A tyrosine on one of the target's helices is the landmark of this site, lying beside strands that carry leucine, methionine and aspartate side chains. The target is a minimal CRISPR polymerase domain-containing protein from Gammaproteobacteria, and the binder is an 80-residue helical minibinder. All structures and binding outcomes here are computed predictions, not experimental measurements.

Target sequence: MNTDLYVLGDADQIRDGIDKRLLQGKLEELTAFSSALTKAIASLLQSFEEEMGATVIMAGGDDVLLRVSYERYSLDTNLSLAEEFHRSTGCTISFGVAEKLSDAYINLRKAKAEKSCVCFGGVHI

Starting binder: MSPLERAIAAIIDDYPAQVRFINRLIAFPEVSEEEKRDLRELLILVDKGLYRQIRRAIRRAQGGDPDADDDDDPILPYLN

The predicted pose of the binder on its target:
Amino acid sequence: MNTDLYVLGDADQIRDGIDKRLLQGKLEELTAFSSALTKAIASLLQSFEEEMGATVIMAGGDDVLLRVSYERYSLDTNLSLAEEFHRSTGCTISFGVAEKLSDAYINLRKAKAEKSCVCFGGVHI
Amino acid sequence: MSPLERAIAAIIDDYPAQVRFINRLIAFPEVSEEEKRDLRELLILVDKGLYRQIRRAIRRAQGGDPDADDDDDPILPYLN
Repeated sequence: MNTDLYVLGDADQIRDGIDKRLLQGKLEELTAFSSALTKAIASLLQSFEEEMGATVIMAGGDDVLLRVSYERYSLDTNLSLAEEFHRSTGCTISFGVAEKLSDAYINLRKAKAEKSCVCFGGVHI
Repeated sequence: MSPLERAIAAIIDDYPAQVRFINRLIAFPEVSEEEKRDLRELLILVDKGLYRQIRRAIRRAQGGDPDADDDDDPILPYLN
């Protein structure tokens, strides 16, 4: 009776960071930030695949959607990956985790509203 | 711009971003038709969240309790 989970992640305040640098004419800083973001998303996805056996469904410039079996999903690993993303980009990333994708979206919004890194089944961490 | 107009403008700015995000999920072929159906139902709740926040801003501007008569779905505060 194995259950798969959706892991839906979205980096916080990315658009504001880009817009501020663009409006201030800080193009070298914008290029460095954009490159760091791209690398951090790729690294995050690779770690989810290697450590939890995740399947990548969607990868945008600042968001991700993965599918992971319940038995392979690790909250501690998810939190560690969120911290690594923060260290490498200066931005936080929030995750919503659930069996249904619509619930994962709701959990993502809860994580963002309560400033937690991960919300899974209504539990905030 | 008045404080009420600023509050409403901020609420309105978030709504299209939520709709775009959910519609992006619906567009992925890896998302099943059942999940797309659930996401479309979620868009109805996003609309309720929009109206809830506007009602709260108006009540606050009138000196009332922004949470008065809130008996909507408990997830609505998170969808705006």

Each candidate is made from, and compared with, the baseline, meaning the best design so far. Mutations are always in the binder.

What happens when F21H, I22W and D38H are combined? On binder helix 2, Phe21 rests against target Leu8, Asp63 and Tyr105, and Ile22 also meets Tyr105. On binder helix 3, Asp38 forms a salt bridge with target Lys100.

Predicted binding is weaker, and no reliable pose emerges. Altered packing around Tyr105 or loss of the charge pair could be responsible, but their effects cannot be separated.

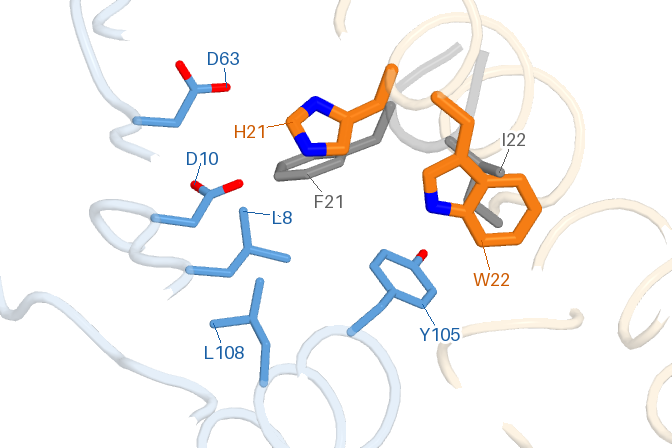
F21H and I22W are shown near target Leu8, Asp63 and Tyr105, with old side chains gray, new ones orange and target residues blue. The close-ups each come from a single predicted structure, whose polar contacts are dashed; the text follows the consensus of the predictions, so the two can differ.

How does I22F fare, putting an aromatic ring where the binder's isoleucine touches target Tyr105?

It underperforms in silico, and its placement on the target is uncertain. Both side chains are hydrophobic, so the difficulty is probably the ring's size or shape.

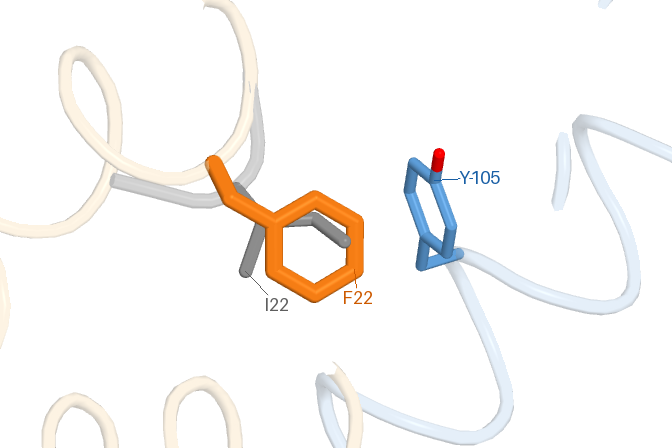
I22F is shown beside target Tyr105.

What does F21N do, replacing the ring that meets target Leu8, Asp63 and Tyr105 with an amide?

The modelled interaction gets weaker, with no dependable pose. Asparagine is likely too small and polar to cover the leucine and tyrosine surfaces.

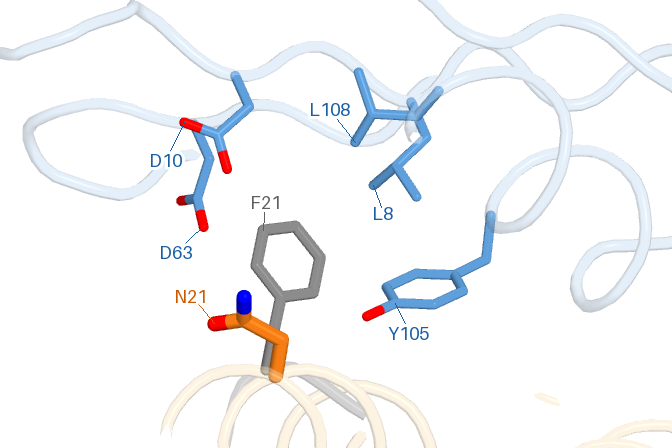
F21N is shown with target Leu8, Asp10, Asp63, Tyr105 and Leu108.

What follows from R24V, E30G and D38S? Binder Arg24, on helix 2, pairs with target Asp63, binder loop residue Glu30 lies against target Ile57, and binder Asp38 pairs with target Lys100.

Predicted binding is weaker, and the binder cannot be placed with confidence. Removing the salt bridges is a plausible cause, though glycine may also loosen the loop.

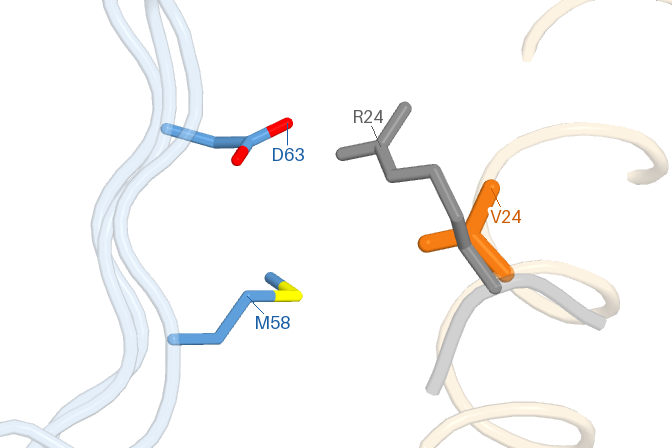
R24V is shown near target Met58 and Asp63.

Does G49A matter, given that this glycine in binder helix 3 has no consistent contact with the target?

The candidate outperforms in silico and becomes the baseline. Ala49 makes no steady contact either, while binder Ala7 gains contact with target Lys110 and binder Glu30 leaves target Ile57. These shifts do not clearly explain the gain; alanine may stabilize the helix better than flexible glycine.

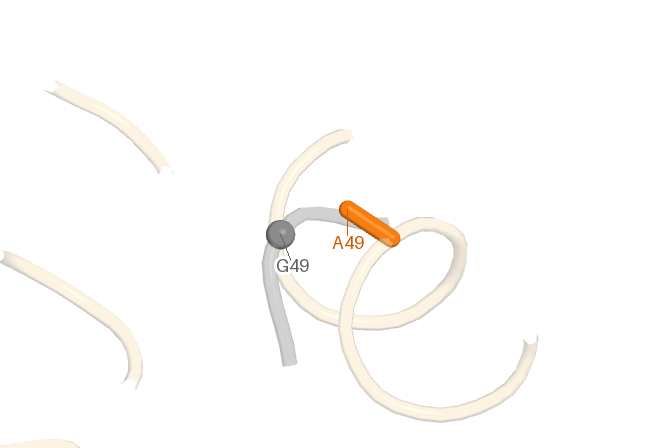
G49A is shown, with no target residue close enough to draw.

What is the effect of F21Y, which adds a hydroxyl to the ring now lying against target Leu8 and Tyr105?

Predicted binding is about the same, and the baseline keeps Phe21. Tyrosine holds the same partners, and binder Glu30 returns to target Ile57. The shared aromatic ring seems to be what counts.

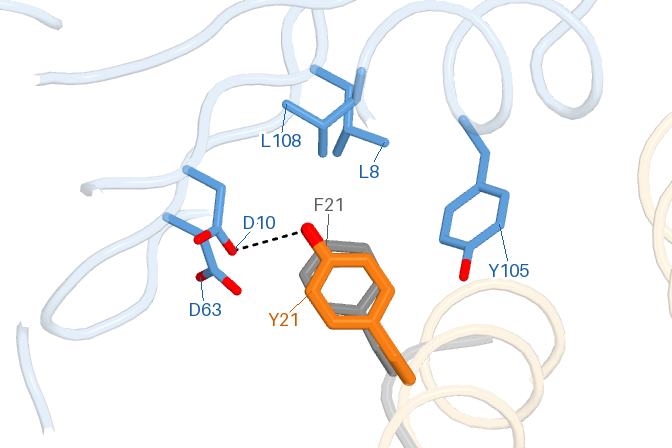
F21Y is shown among target Leu8, Asp63 and Tyr105.

How do R24M, L25W and F28L perform together? Binder Arg24 pairs with target Asp63, its helix 2 neighbour Leu25 touches target Met58, and binder loop residue Phe28 covers target Ile57 and Met58.

The modelled interaction gets much weaker, leaving no trustworthy pose. Tryptophan may crowd the interface and methionine cannot keep the salt bridge, but no single mutation can be blamed.

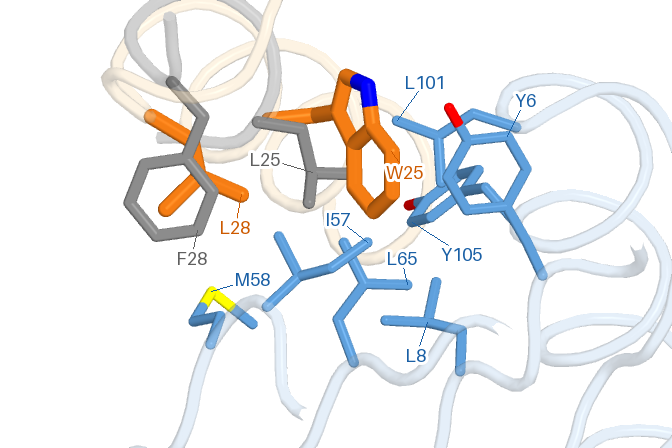
L25W and F28L are overlaid on the baseline pose near target Leu8, Ile57 and Met58.

What about A7W, Q18E and R24I? Ala7, on binder helix 1, sits against target Arg109 and Lys110. On binder helix 2, Gln18 hydrogen-bonds to target Tyr105 and Arg109, and Arg24 pairs with target Asp63.

This candidate underperforms by a wide margin in silico, and its contacts cannot be reliably assigned. Bulk at position 7, loss of glutamine's hydrogen-bond donor and removal of the arginine's charge could each contribute.

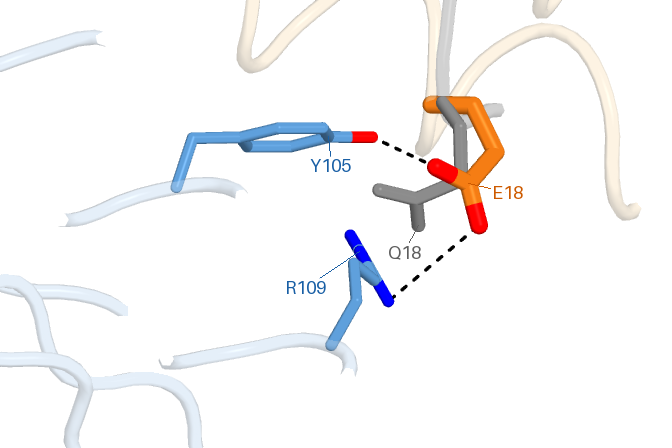
Q18E is shown with target Tyr105 and Arg109.

What does F28L do alone, replacing the loop's ring over target Ile57 and Met58?

Predicted binding is much stronger, and the mutation joins G49A in the baseline. Leucine keeps only the Met58 contact. Binder Glu30 regains target Ile57, while binder Glu35 trades its contacts with target Leu101 for a hydrogen bond to target Tyr6. Removing the ring may let the loop settle more comfortably. The earlier loss with F28L therefore probably involves R24M, L25W or both.

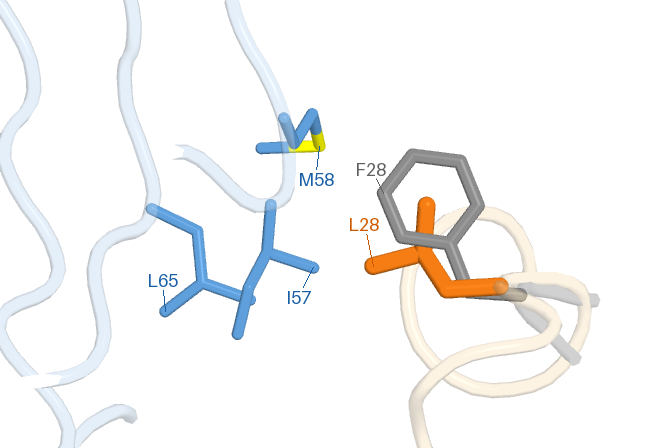
F28L is shown beside target Ile57, Met58 and Leu65.

How does the design respond to Q62A, at a helix 3 position with no lasting target contact?

The modelled interaction is essentially unchanged, and the mutation is not kept. Alanine forms no regular contact either, consistent with a position outside the interface.

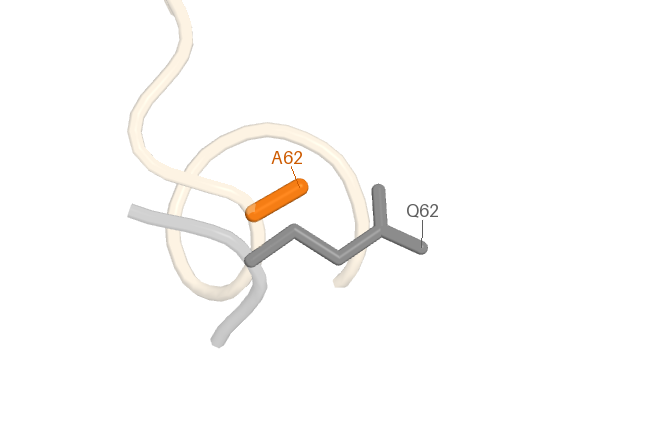
Q62A is shown, with no target residue within drawing range.

What comes of R6G, L25A and E35P? Arg6, on binder helix 1, forms a salt bridge with target Glu114, and binder Leu25 touches target Leu8 and Met58. Glu35, on binder helix 3, hydrogen-bonds to target Tyr6.

Predicted binding is far weaker, with no convincing pose. Glycine and proline can both disrupt helices, and alanine offers less hydrophobic surface, so folding and contacts may suffer together.

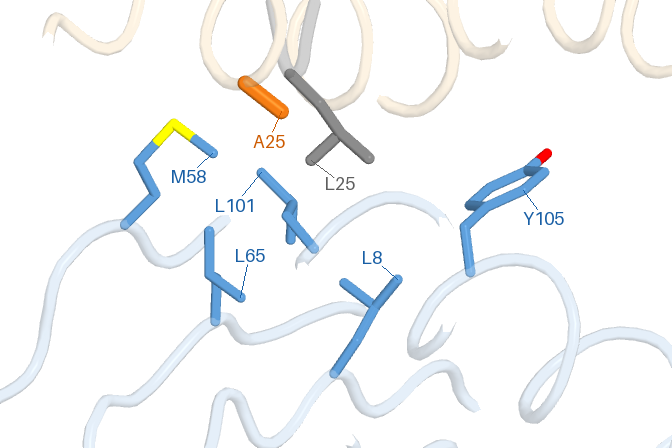
L25A is shown near target Leu8, Met58, Leu65 and Leu101.

What happens when R24F puts a ring in place of the arginine paired with target Asp63?

The candidate underperforms in silico. Binder Phe24 leans on target Met58, the salt bridge disappears, and binder Leu25 loses target Leu8 and Met58. The ring appears to compete with its neighbour while giving up a useful charge pair.

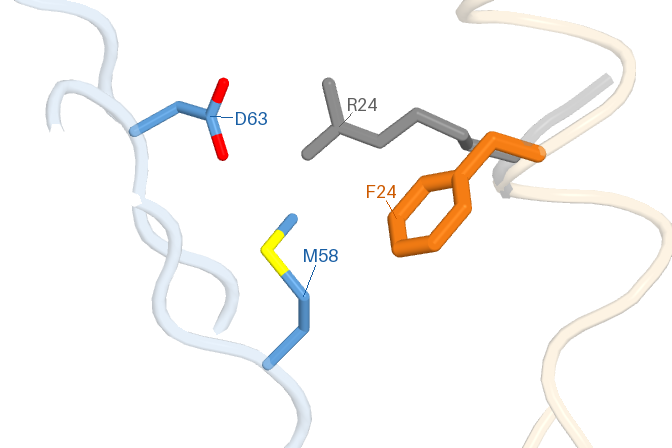
R24F is shown with target Met58 and Asp63.

How do L25M, E35D and I58R fare? Binder Leu25 contacts target Leu8 and Met58, binder Glu35 bonds to target Tyr6, and Ile58, on binder helix 3, has no steady target partner.

The modelled interaction gets stronger, and all three mutations enter the baseline. Binder Met25 keeps leucine's partners and also reaches target Leu65 and Leu101. Binder Asp35 retains the Tyr6 bond, touches Leu101 and hydrogen-bonds to its backbone, while binder Arg58 finds no lasting partner. Methionine's flexible reach and aspartate's shorter chain may fit better, though neither is tested alone.

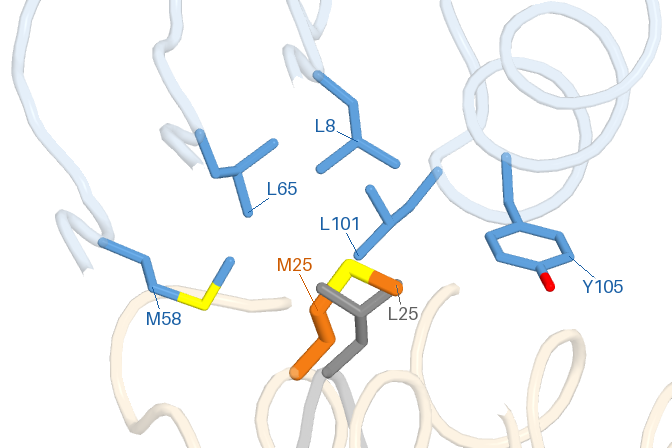
L25M is shown among target Leu8, Met58, Leu65 and Leu101.

What is the result of L28A, trimming the loop leucine that lies on target Met58?

Predicted binding holds about level, and the baseline retains Leu28. Alanine only grazes target Ile57, suggesting that the earlier gain at this position owes more to removing phenylalanine than to leucine's own contact.

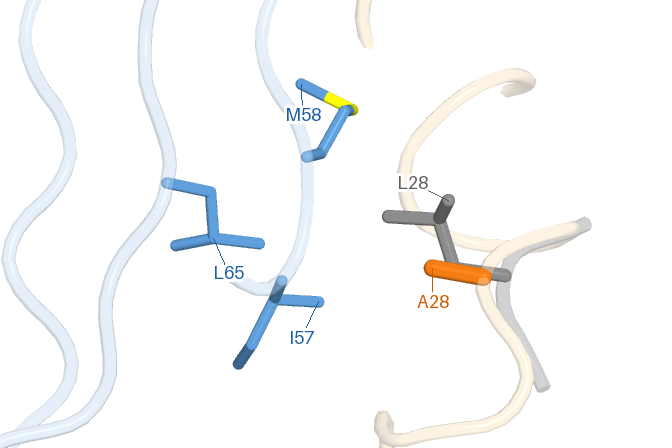
L28A is shown near target Ile57, Met58 and Leu65.

What do F21L, D47E and R52Y do together? Binder Phe21 now touches target Leu8, Met58, Asp63 and Tyr105, whereas Asp47 and Arg52, on binder helix 3, make no persistent target contact.

The candidate underperforms heavily in silico. Binder Leu21 retains only Tyr105, and the other new residues still lack steady partners. Losing the ring is the likeliest cause, although effects from helix 3 cannot be excluded.

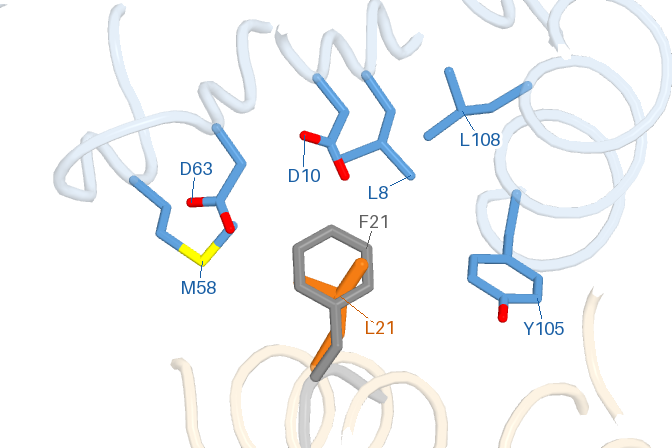
F21L is shown with target Leu8, Met58, Asp63 and Tyr105.

How does D35N perform, neutralizing the binder residue that hydrogen-bonds to target Tyr6 and the Leu101 backbone?

The modelled interaction stays much the same, so Asp35 remains. Asparagine makes the same bonds, which suggests that geometry matters more here than charge.

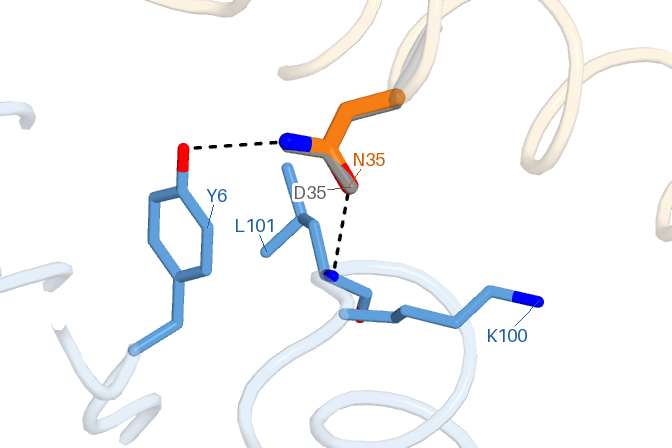
D35N is shown beside target Tyr6, Lys100 and Leu101.

What happens with I22K, which swaps the isoleucine against target Tyr105 for lysine?

Predicted binding is much weaker, and no pose is well supported. A charged, flexible chain probably suits this spot poorly. Taken with I22F, the result points to a preference for compact, nonpolar side chains.

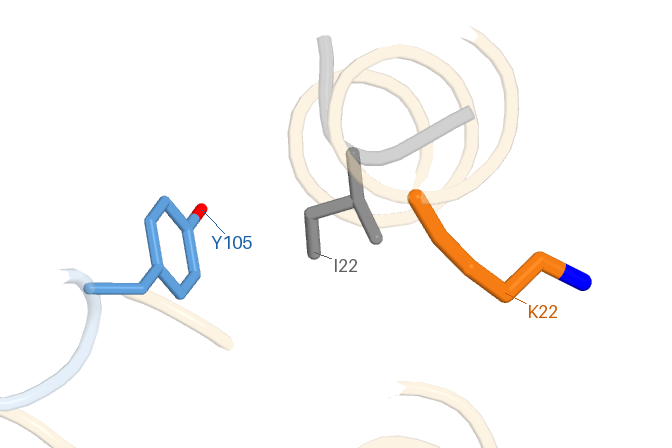
I22K is shown next to target Tyr105.

The best design overall carries L25M, F28L, E35D, G49A and I58R. It far outperforms the starting binder in silico, and its interface is predicted with confidence.

Final binder: MSPLERAIAAIIDDYPAQVRFINRMIALPEVSEEDKRDLRELLILVDKALYRQIRRARRRAQGGDPDADDDDDPILPYLN

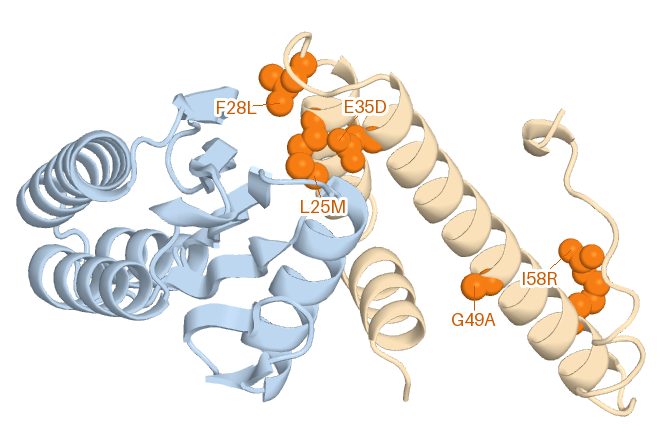
The whole final complex is shown with the target pale blue, the binder pale orange and side chains that differ from the start as orange spheres.

The predictions favor a hydrophobic centre on binder helix 2: phenylalanine or tyrosine at 21 against target Leu8 and Tyr105, isoleucine at 22 beside that tyrosine, and probably methionine at 25, reaching target Met58, Leu65 and Leu101. They also favor leucine or alanine at binder position 28, and alanine over glycine at 49.

Around this centre, the favored models pair binder Arg24 with target Asp63 and place aspartate or asparagine at 35 to bond with target Tyr6 and Leu101. They also retain binder Arg6, Gln18 and Asp38, facing target Glu114, Arg109 and Lys100 respectively, though these are only mutated in combinations. The predictions argue against losing the six-membered ring at 21, putting a ring or lysine at 22, making 24 hydrophobic or keeping phenylalanine at 28, and, less certainly, against introducing glycine or proline into the contacting helices.